The target is an FMN-binding protein from Micromonospora.

Target sequence: MTGPSVTYEYGSLRVRITLSGSRIVDATAIGLPLGGQSGQRSDDVQARYSGTSGEVVARQSASLSTVSGATYTSTAYKQSLQAALDKA

Starting binder sequence: SAAEEAKIKRILELALEEPPEDFLLAMETAVRGMQEGDPAYEERKRILVRIFGEFLREHPGEIEAKVKKLSGEGQARFRRAIAQYEEVRRELQ

The predicted pose of the binder on its target:
Amino acid sequence: MTGPSVTYEYGSLRVRITLSGSRIVDATAIGLPLGGQSGQRSDDVQARYSGTSGEVVARQSASLSTVSGATYTSTAYKQSLQAALDKA
Amino acid sequence: SAAEEAKIKRILELALEEPPEDFLLAMETAVRGMQEGDPAYEERKRILVRIFGEFLREHPGEIEAKVKKLSGEGQARFRRAIAQYEEVRRELQ
Repeated sequence: MTGPSVTYEYGSLRVRITLSGSRIVDATAIGLPLGGQSGQRSDDVQARYSGTSGEVVARQSASLSTVSGATYTSTAYKQSLQAALDKA
Repeated sequence: SAAEEAKIKRILELALEEPPEDFLLAMETAVRGMQEGDPAYEERKRILVRIFGEFLREHPGEIEAKVKKLSGEGQARFRRAIAQYEEVRRELQ
């Protein structure tokens, strides 16, 4: 299940979730900026939220803590994630 | 660092699972990231260029299959992105 592309000040991203029944078992962002400071913000957000051990799976929701120094990226992630969850 | 390399590689590989137009956008986004001039992120630029090159070499069939599904304009855009990557790669050598 993939959320819509969300454009923000540094680029765009889409969040893909993997479900097992009603449970989120994985999440990841796709299409993120990869270079420069925008790329570092991408890494920080991906590291905090994504993966089978990340905050999305731990919280089972889009109610994530904002990543310091990456507010716009965090907001875009949450927005795409919430839209993906709404479709599930 | 090795952590940065793995993160970049993972994102590029995830793009291969996307529809052709989204794959193309991801490739263009990666190349745009190689063209940033912030000296504080010069090492990240070098890592991105190296990992992108490895990605191209490791997935030639999958990339070709994805690109062939693009329109003629989309295929031209892909070739331009690759040409831009090649130019940056040469400049860093």

Every structure and binding effect described here is a computational prediction, not a measurement.

## Round 1: Glu36→Arg

The binder mutation Glu36→Arg makes predicted binding much weaker than that of the starting design, which remains the baseline. The original glutamate sits in a loop and only grazes target Gly35, Gly36 and Gln37. With arginine, the binder cannot be placed reliably on the target. The mutation reverses a charge and adds bulk, but such light contacts do not explain so large a loss.

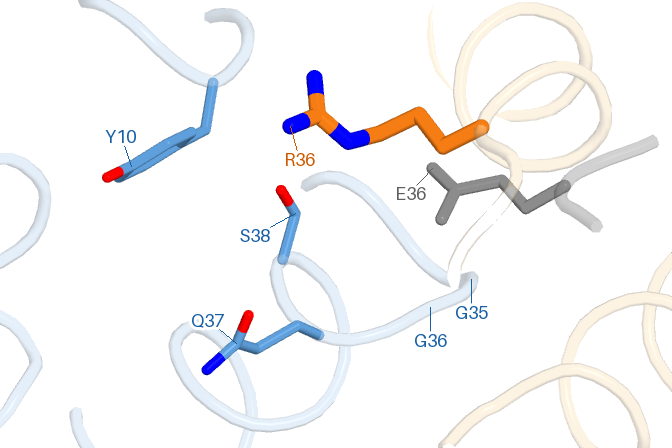
Binder Glu36→Arg near target Gly35, Gly36 and Gln37, with the old side chain in gray, the new one in orange and target residues in blue. Dashes in these pictures mark polar contacts in a single prediction; the text counts only contacts that most of the models share.

## Round 2: Lys7→Phe and Arg44→Lys

With Lys7→Phe and Arg44→Lys together, the modelled interaction gets weaker, and neither is kept. In the baseline, Lys7 in helix 1 rests against target Asp43. Binder Arg44, in helix 3, forms a salt bridge with the same aspartate, hydrogen-bonds to the backbone of target Leu34 and Gly39, and lies against Gly35 and Gly39. The variant has no dependable docked arrangement. Lysine retains the charge but lacks arginine's broad, hydrogen-bonding guanidinium group, which may matter, although the phenylalanine could also be responsible.

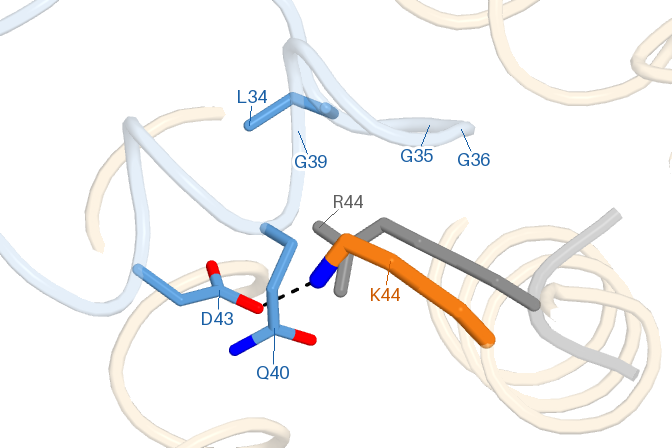
Binder Arg44→Lys with target Leu34, Gly35, Gly39 and Asp43.

## Round 3: Glu17→Tyr

Predicted binding is weaker after Glu17→Tyr, so the baseline stands. The glutamate, in binder helix 1, forms a salt bridge with target Arg16. Tyrosine has no negative charge to offer, and losing that pairing is a plausible cause, but the complex is too uncertain to show where the ring goes.

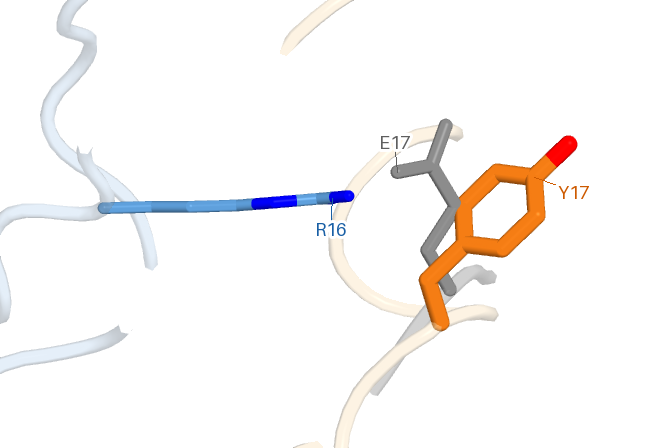
Binder Glu17→Tyr beside target Arg16.

## Round 4: Leu14→Asp

Leu14→Asp, also in helix 1, greatly weakens the modelled interaction and is dropped. The leucine lies against Thr28 on a target strand, whereas the variant settles into no convincing orientation. Aspartate offers less nonpolar surface, and its charge is costly to remove from water, so it probably suits this packing position poorly.

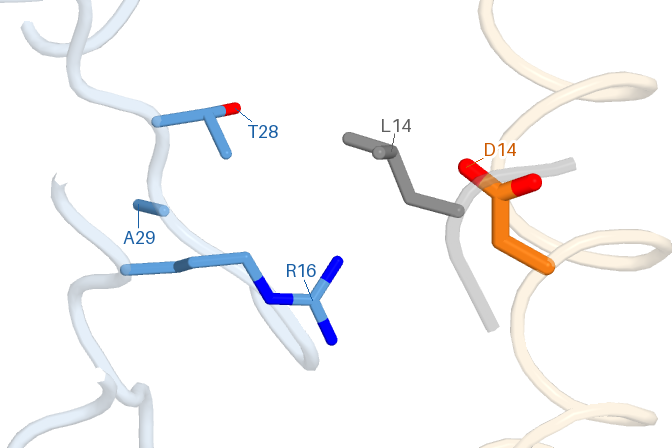
Binder Leu14→Asp with target Arg16, Thr28 and Ala29.

## Round 5: Arg44→Glu

The charge reversal Arg44→Glu leaves predicted binding far weaker, and the baseline keeps its arginine. No trustworthy contacts emerge for the variant. Glutamate would be expected to repel target Asp43, and its side chain cannot donate the hydrogen bonds that arginine gives to the target backbone at Leu34 and Gly39.

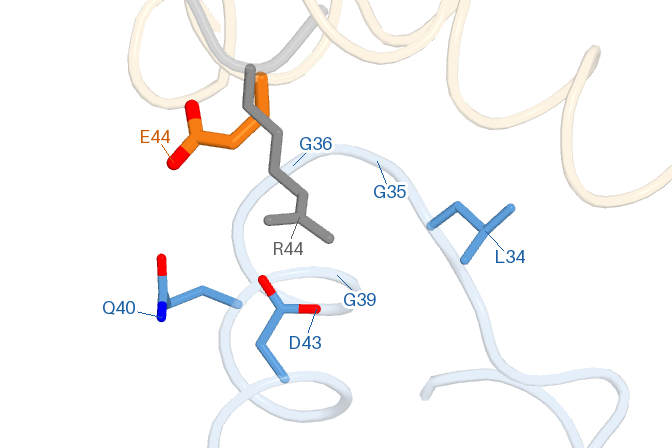
Binder Arg44→Glu, with the variant laid onto the earlier design's pose, near target Leu34, Gly39 and Asp43.

## Round 6: Arg44→Pro

When the mutation is Arg44→Pro, the modelled interaction gets much weaker, and the baseline is unchanged. The binder's position on the target is unresolved. Proline can reproduce neither the arginine's salt bridge nor its hydrogen bonds, and, lacking a backbone amide hydrogen, it may also disturb helix 3.

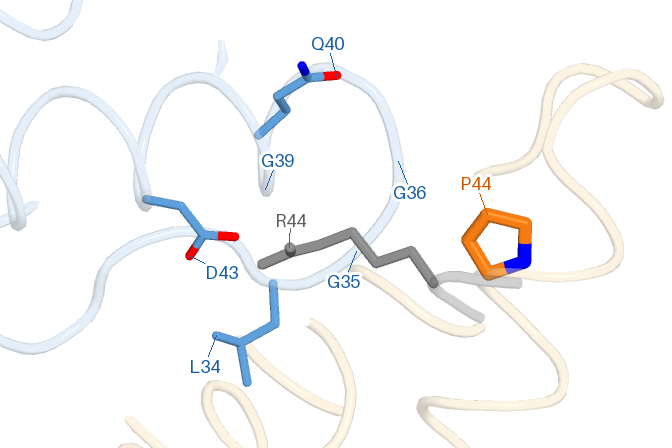
Binder Arg44→Pro with target Leu34, Gly39 and Asp43.

## Round 7: Leu14→His

Leu14→His gives much weaker predicted binding and is not carried forward. The leucine's contact with target Thr28 has no reliable counterpart, because the variant's placement is uncertain. Histidine and aspartate differ in size and charge but are both more polar than leucine, suggesting that this position prefers an aliphatic side chain.

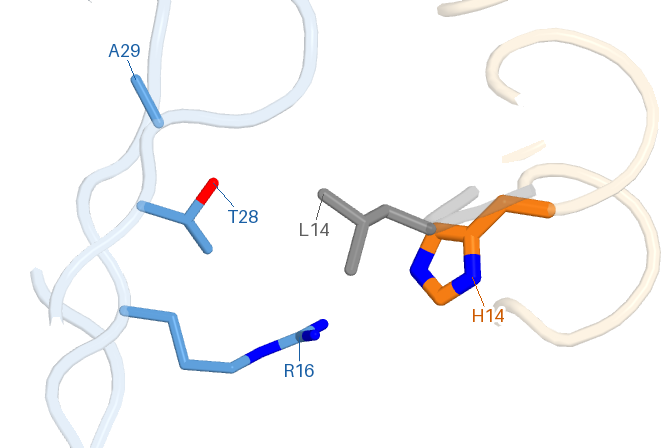
Binder Leu14→His near target Arg16, Thr28 and Ala29.

## Round 8: Ile8→Leu and Ala30→Lys

Combining Ile8→Leu with Ala30→Lys makes the modelled interaction far weaker, and both are discarded. Binder Ile8 in helix 1 and Ala30 in helix 2 each just brush target Leu34, and the variant yields no well-defined complex. A long, charged lysine could be unwelcome beside this hydrophobic residue, but its effect cannot be separated from the altered branching at position 8.

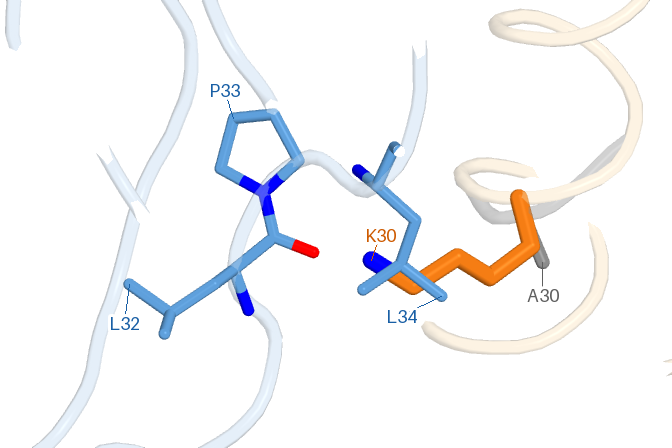
Binder Ala30→Lys, with the variant superimposed on the earlier design's pose, near target Leu32, Pro33 and Leu34.

## Round 9: Asp22→Glu

With Asp22→Glu in helix 2, predicted binding is stronger, and this variant becomes the baseline. The aspartate forms a salt bridge with target Arg14. Glutamate preserves that bridge and also packs against the arginine. Its extra methylene probably provides the reach for a closer fit while retaining the complementary charge.

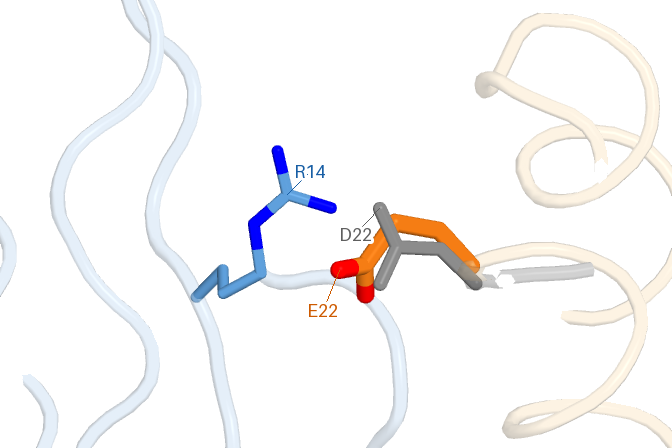
Binder Asp22→Glu beside target Arg14.

## Round 10: Ile11→Gln

The mutation Ile11→Gln makes the modelled interaction much stronger, and it joins Glu22 in the baseline. Isoleucine at this helix 1 position packs against target Leu32 and Leu34. Glutamine keeps that packing and adds hydrogen bonds to the backbone of target Ala29, Gly31 and Leu32. The likely advantage is that its amide satisfies backbone groups that a hydrocarbon side chain cannot.

Elsewhere, binder Leu14 gains contact with target Ile30, and binder Glu4 no longer sits close to the like-charged target Asp43. Binder Leu12 loses its packing against target Leu34, and binder Glu36 loses a backbone hydrogen bond to target Gly36.

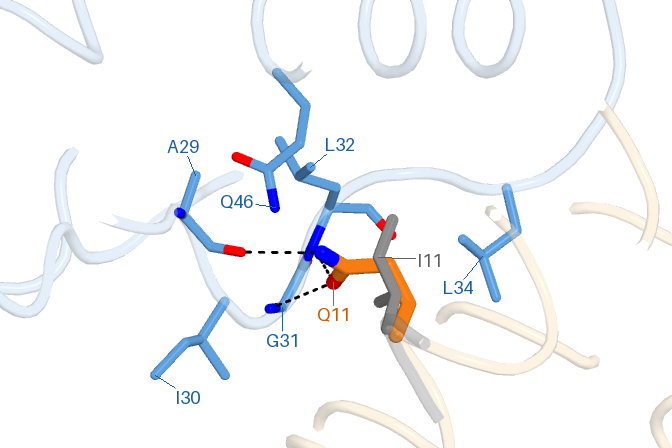
Binder Ile11→Gln with target Ala29, Gly31, Leu32 and Leu34.

## Round 11: Glu4→Met

Predicted binding is essentially unchanged by Glu4→Met, and the baseline stays as it is. The glutamate in helix 1 makes only glancing contact with target Gln40 and Asp43, and methionine likewise just skims Asp43. Binder Leu12 regains its contact with target Leu34 without evident benefit. Position 4 appears too peripheral for this exchange to matter.

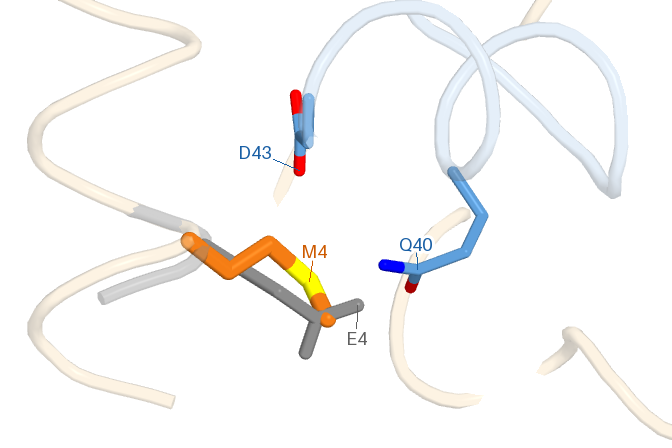
Binder Glu4→Met near target Gln40 and Asp43.

## Round 12: Leu14→Thr and Glu18→Asp

After Leu14→Thr and Glu18→Asp, the modelled interaction gets far weaker, so the pair is rejected. Binder Leu14 covers target Thr28 and Ile30, while threonine holds no consistent contact. Binder Glu18, in a loop, forms salt bridges with target Arg14 and Arg16 and lies against Ile30; aspartate keeps only the bridge to Arg14.

Binder Gln11 also loses its hydrogen bonds to target Ala29 and Gly31, and gains such as a salt bridge from binder Lys7 to target Asp43 do not compensate. Both shorter side chains seem to fall short of the target's strand surface, though their separate effects are unknown.

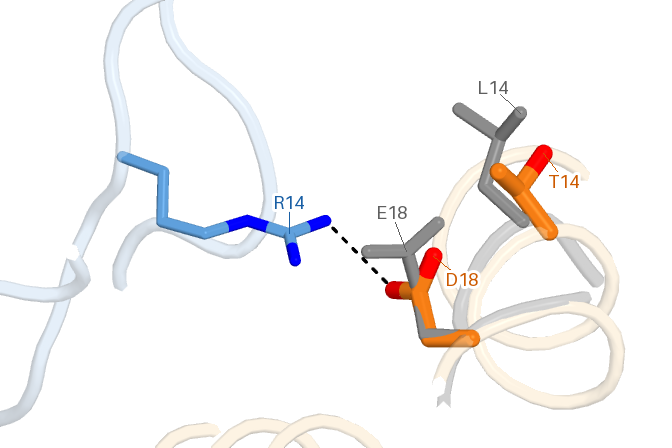
Binder Glu18→Asp and Leu14→Thr, with the old binder laid onto the new pose and target Arg14 drawn.

## Round 13: Glu4→Met and Glu18→Leu

Pairing Glu4→Met with Glu18→Leu strengthens predicted binding, and both enter the baseline. Met4 has no persistent target contact and makes little difference alone in round 11, so Leu18 probably accounts for the gain. The leucine gives up the salt bridges to target Arg14 and Arg16 and packs against Arg14 and Ile30. Nonpolar contact with the isoleucine and the arginine's long side chain apparently outweighs charge pairing here.

Binder Leu12 and Thr29 also gain contact with target Leu34 and Pro33, respectively. Meanwhile, binder Leu14 leaves target Thr28, and binder Arg10 comes near the like-charged target Arg16.

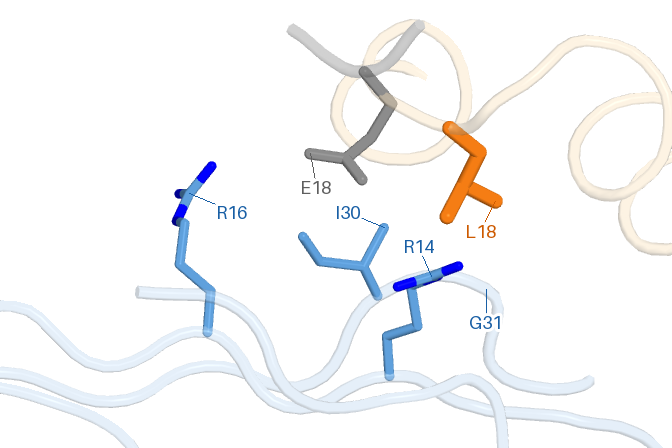
Binder Glu18→Leu with target Arg14, Arg16 and Ile30.

## Round 14: Glu17→Asp and Arg44→Ala

Glu17→Asp and Arg44→Ala together weaken the modelled interaction sharply, and the baseline holds. Aspartate maintains the salt bridge to target Arg16, whereas alanine loses the arginine's hold on target Leu34, Gly39 and Asp43. Binder Leu18 also slips off target Arg14. The contacts point to the missing arginine as the main cause, but neither mutation is tested alone.

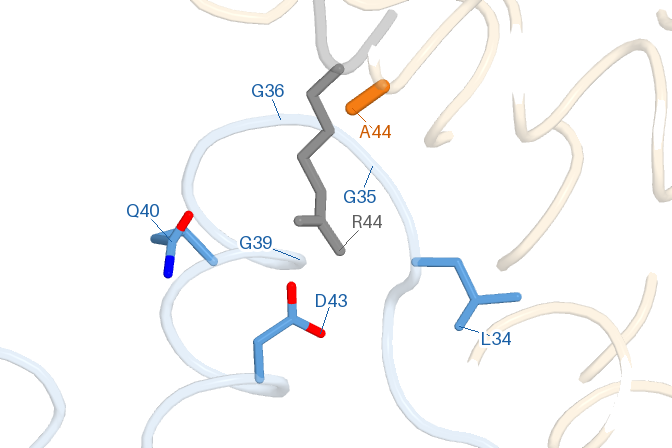
Binder Arg44→Ala near target Leu34, Gly39 and Asp43.

## Round 15: Gln11→Pro and Glu36→Asn

For the variant carrying Gln11→Pro and Glu36→Asn, predicted binding is much weaker, and neither mutation is retained. Proline still packs against target Leu32 and Leu34 but lacks the hydrogen bonds that the baseline glutamine makes to the target backbone at Ala29 and Leu32. It may also distort helix 1. Asparagine turns a marginal contact with target Gly36 into closer packing, so proline is the likelier, though unproven, source of the loss.

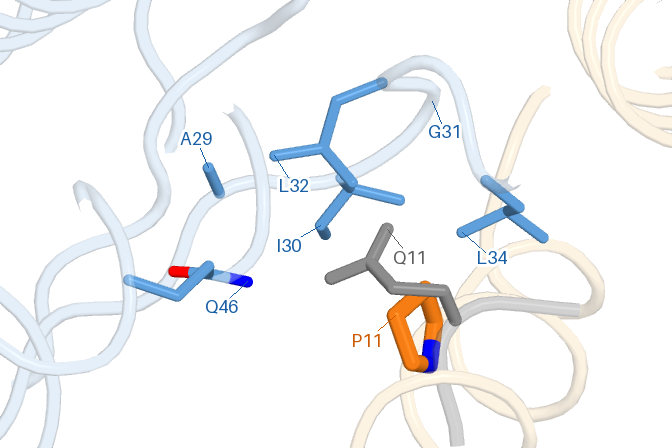
Binder Gln11→Pro with target Ala29, Leu32 and Leu34.

## Round 16: Glu86→Leu

The modelled interaction stays about the same with Glu86→Leu, which is not adopted. This position lies in binder helix 5, where neither side chain makes a lasting contact with the target, consistent with the lack of effect.

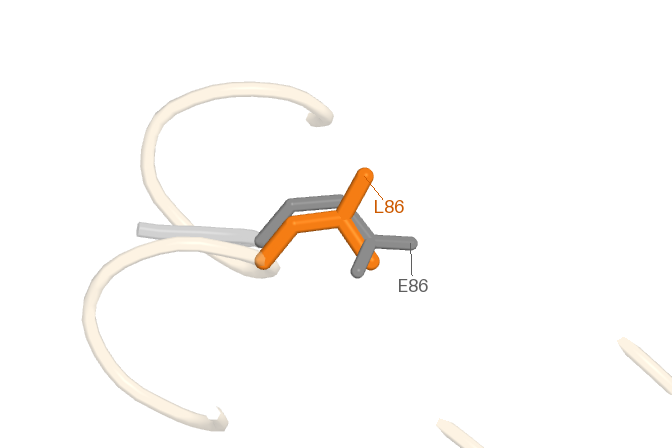
Binder Glu86→Leu, with no target residue close enough to be drawn.

## Round 17: Glu17→Arg and Arg44→Thr

Introducing Glu17→Arg and Arg44→Thr makes predicted binding far weaker, leaving the baseline in place. At binder position 17, the salt bridge to target Arg16 gives way to neighbouring positive charges. Binder Thr44 only grazes target Leu34 and Gly35, without the arginine's hydrogen bonds or salt bridge. Binder Gln11 also loses its hydrogen bond to target Leu32, and binder Leu12 its contact with target Leu34. Both mutations plausibly contribute.

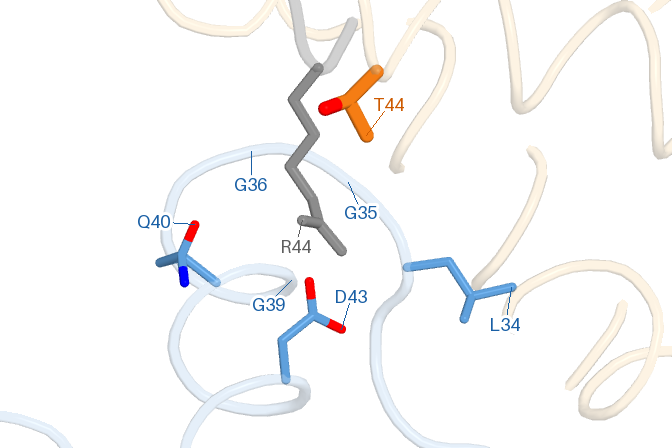
Binder Arg44→Thr with target Leu34, Gly35, Gly39 and Asp43.

## Round 18: Lys7→Asn and Arg44→Tyr

With Lys7→Asn and Arg44→Tyr, the modelled interaction gets much weaker, and both are set aside. Asparagine scarcely reaches target Asp43, against which the lysine rests. Tyrosine remains well engaged, packing against target Gly35 and Gly39 and hydrogen-bonding to their backbone and to Asp43, but it cannot form the salt bridge. Each mutation removes a positive charge near that aspartate, suggesting that neutral hydrogen bonds are an inadequate substitute.

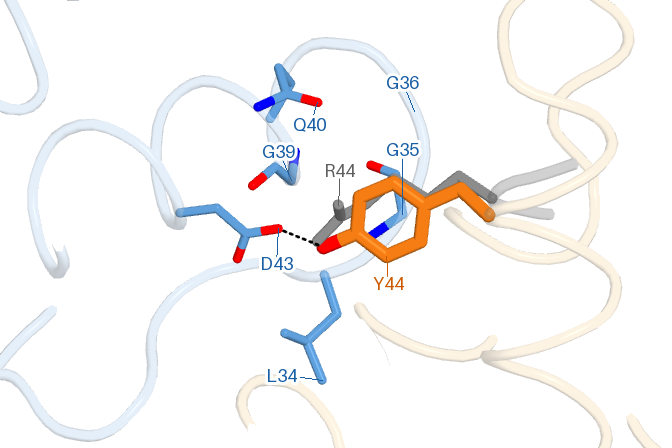
Binder Arg44→Tyr near target Gly35, Gly39 and Asp43.

## Final design and interface preferences

The best design is the baseline from round 13, which carries Glu4→Met, Ile11→Gln, Glu18→Leu and Asp22→Glu. Its predicted binding is much stronger than that of the starting design, and its interface is modelled with confidence.

Final binder sequence: SAAMEAKIKRQLELALELPPEEFLLAMETAVRGMQEGDPAYEERKRILVRIFGEFLREHPGEIEAKVKKLSGEGQARFRRAIAQYEEVRRELQ

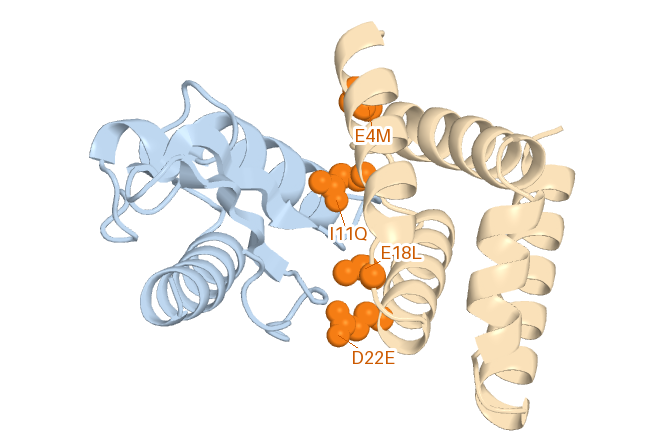
The whole final complex, with the target in pale blue, the binder in pale orange and side chains that differ from the start as orange spheres.

The predictions favor a binder that hydrogen-bonds to the target backbone between Ala29 and Gly39 while covering the nearby hydrophobic side chains. Glutamine at binder position 11 does both and gives the largest gain. Arginine at binder position 44 combines backbone hydrogen bonds with a salt bridge to target Asp43. Every variant replacing it fares worse, although only glutamate and proline are tested alone.

Aliphatic side chains with leucine's reach are favored at binder positions 14 and 18, over target Ile30. Binder Leu12 and Leu48 add packing against target Leu34, binder Thr29 against target Pro33, and binder Tyr41 against target Gly36 and Gln37, though these positions are not varied. Complementary charges flank this surface: binder Glu17 pairs with target Arg16, binder Glu22 pairs with target Arg14, and binder Lys7 rests against target Asp43. Even so, position 18 suggests that good packing can be worth more than salt bridges.

The predictions disfavor polar residues at binder position 14, loss of the acid at 17, loss of the arginine at 44 and an arginine at 36. Variants with proline in the contacting helices also fare poorly, while the mutations tried at the outlying positions 4 and 86 make little difference on their own.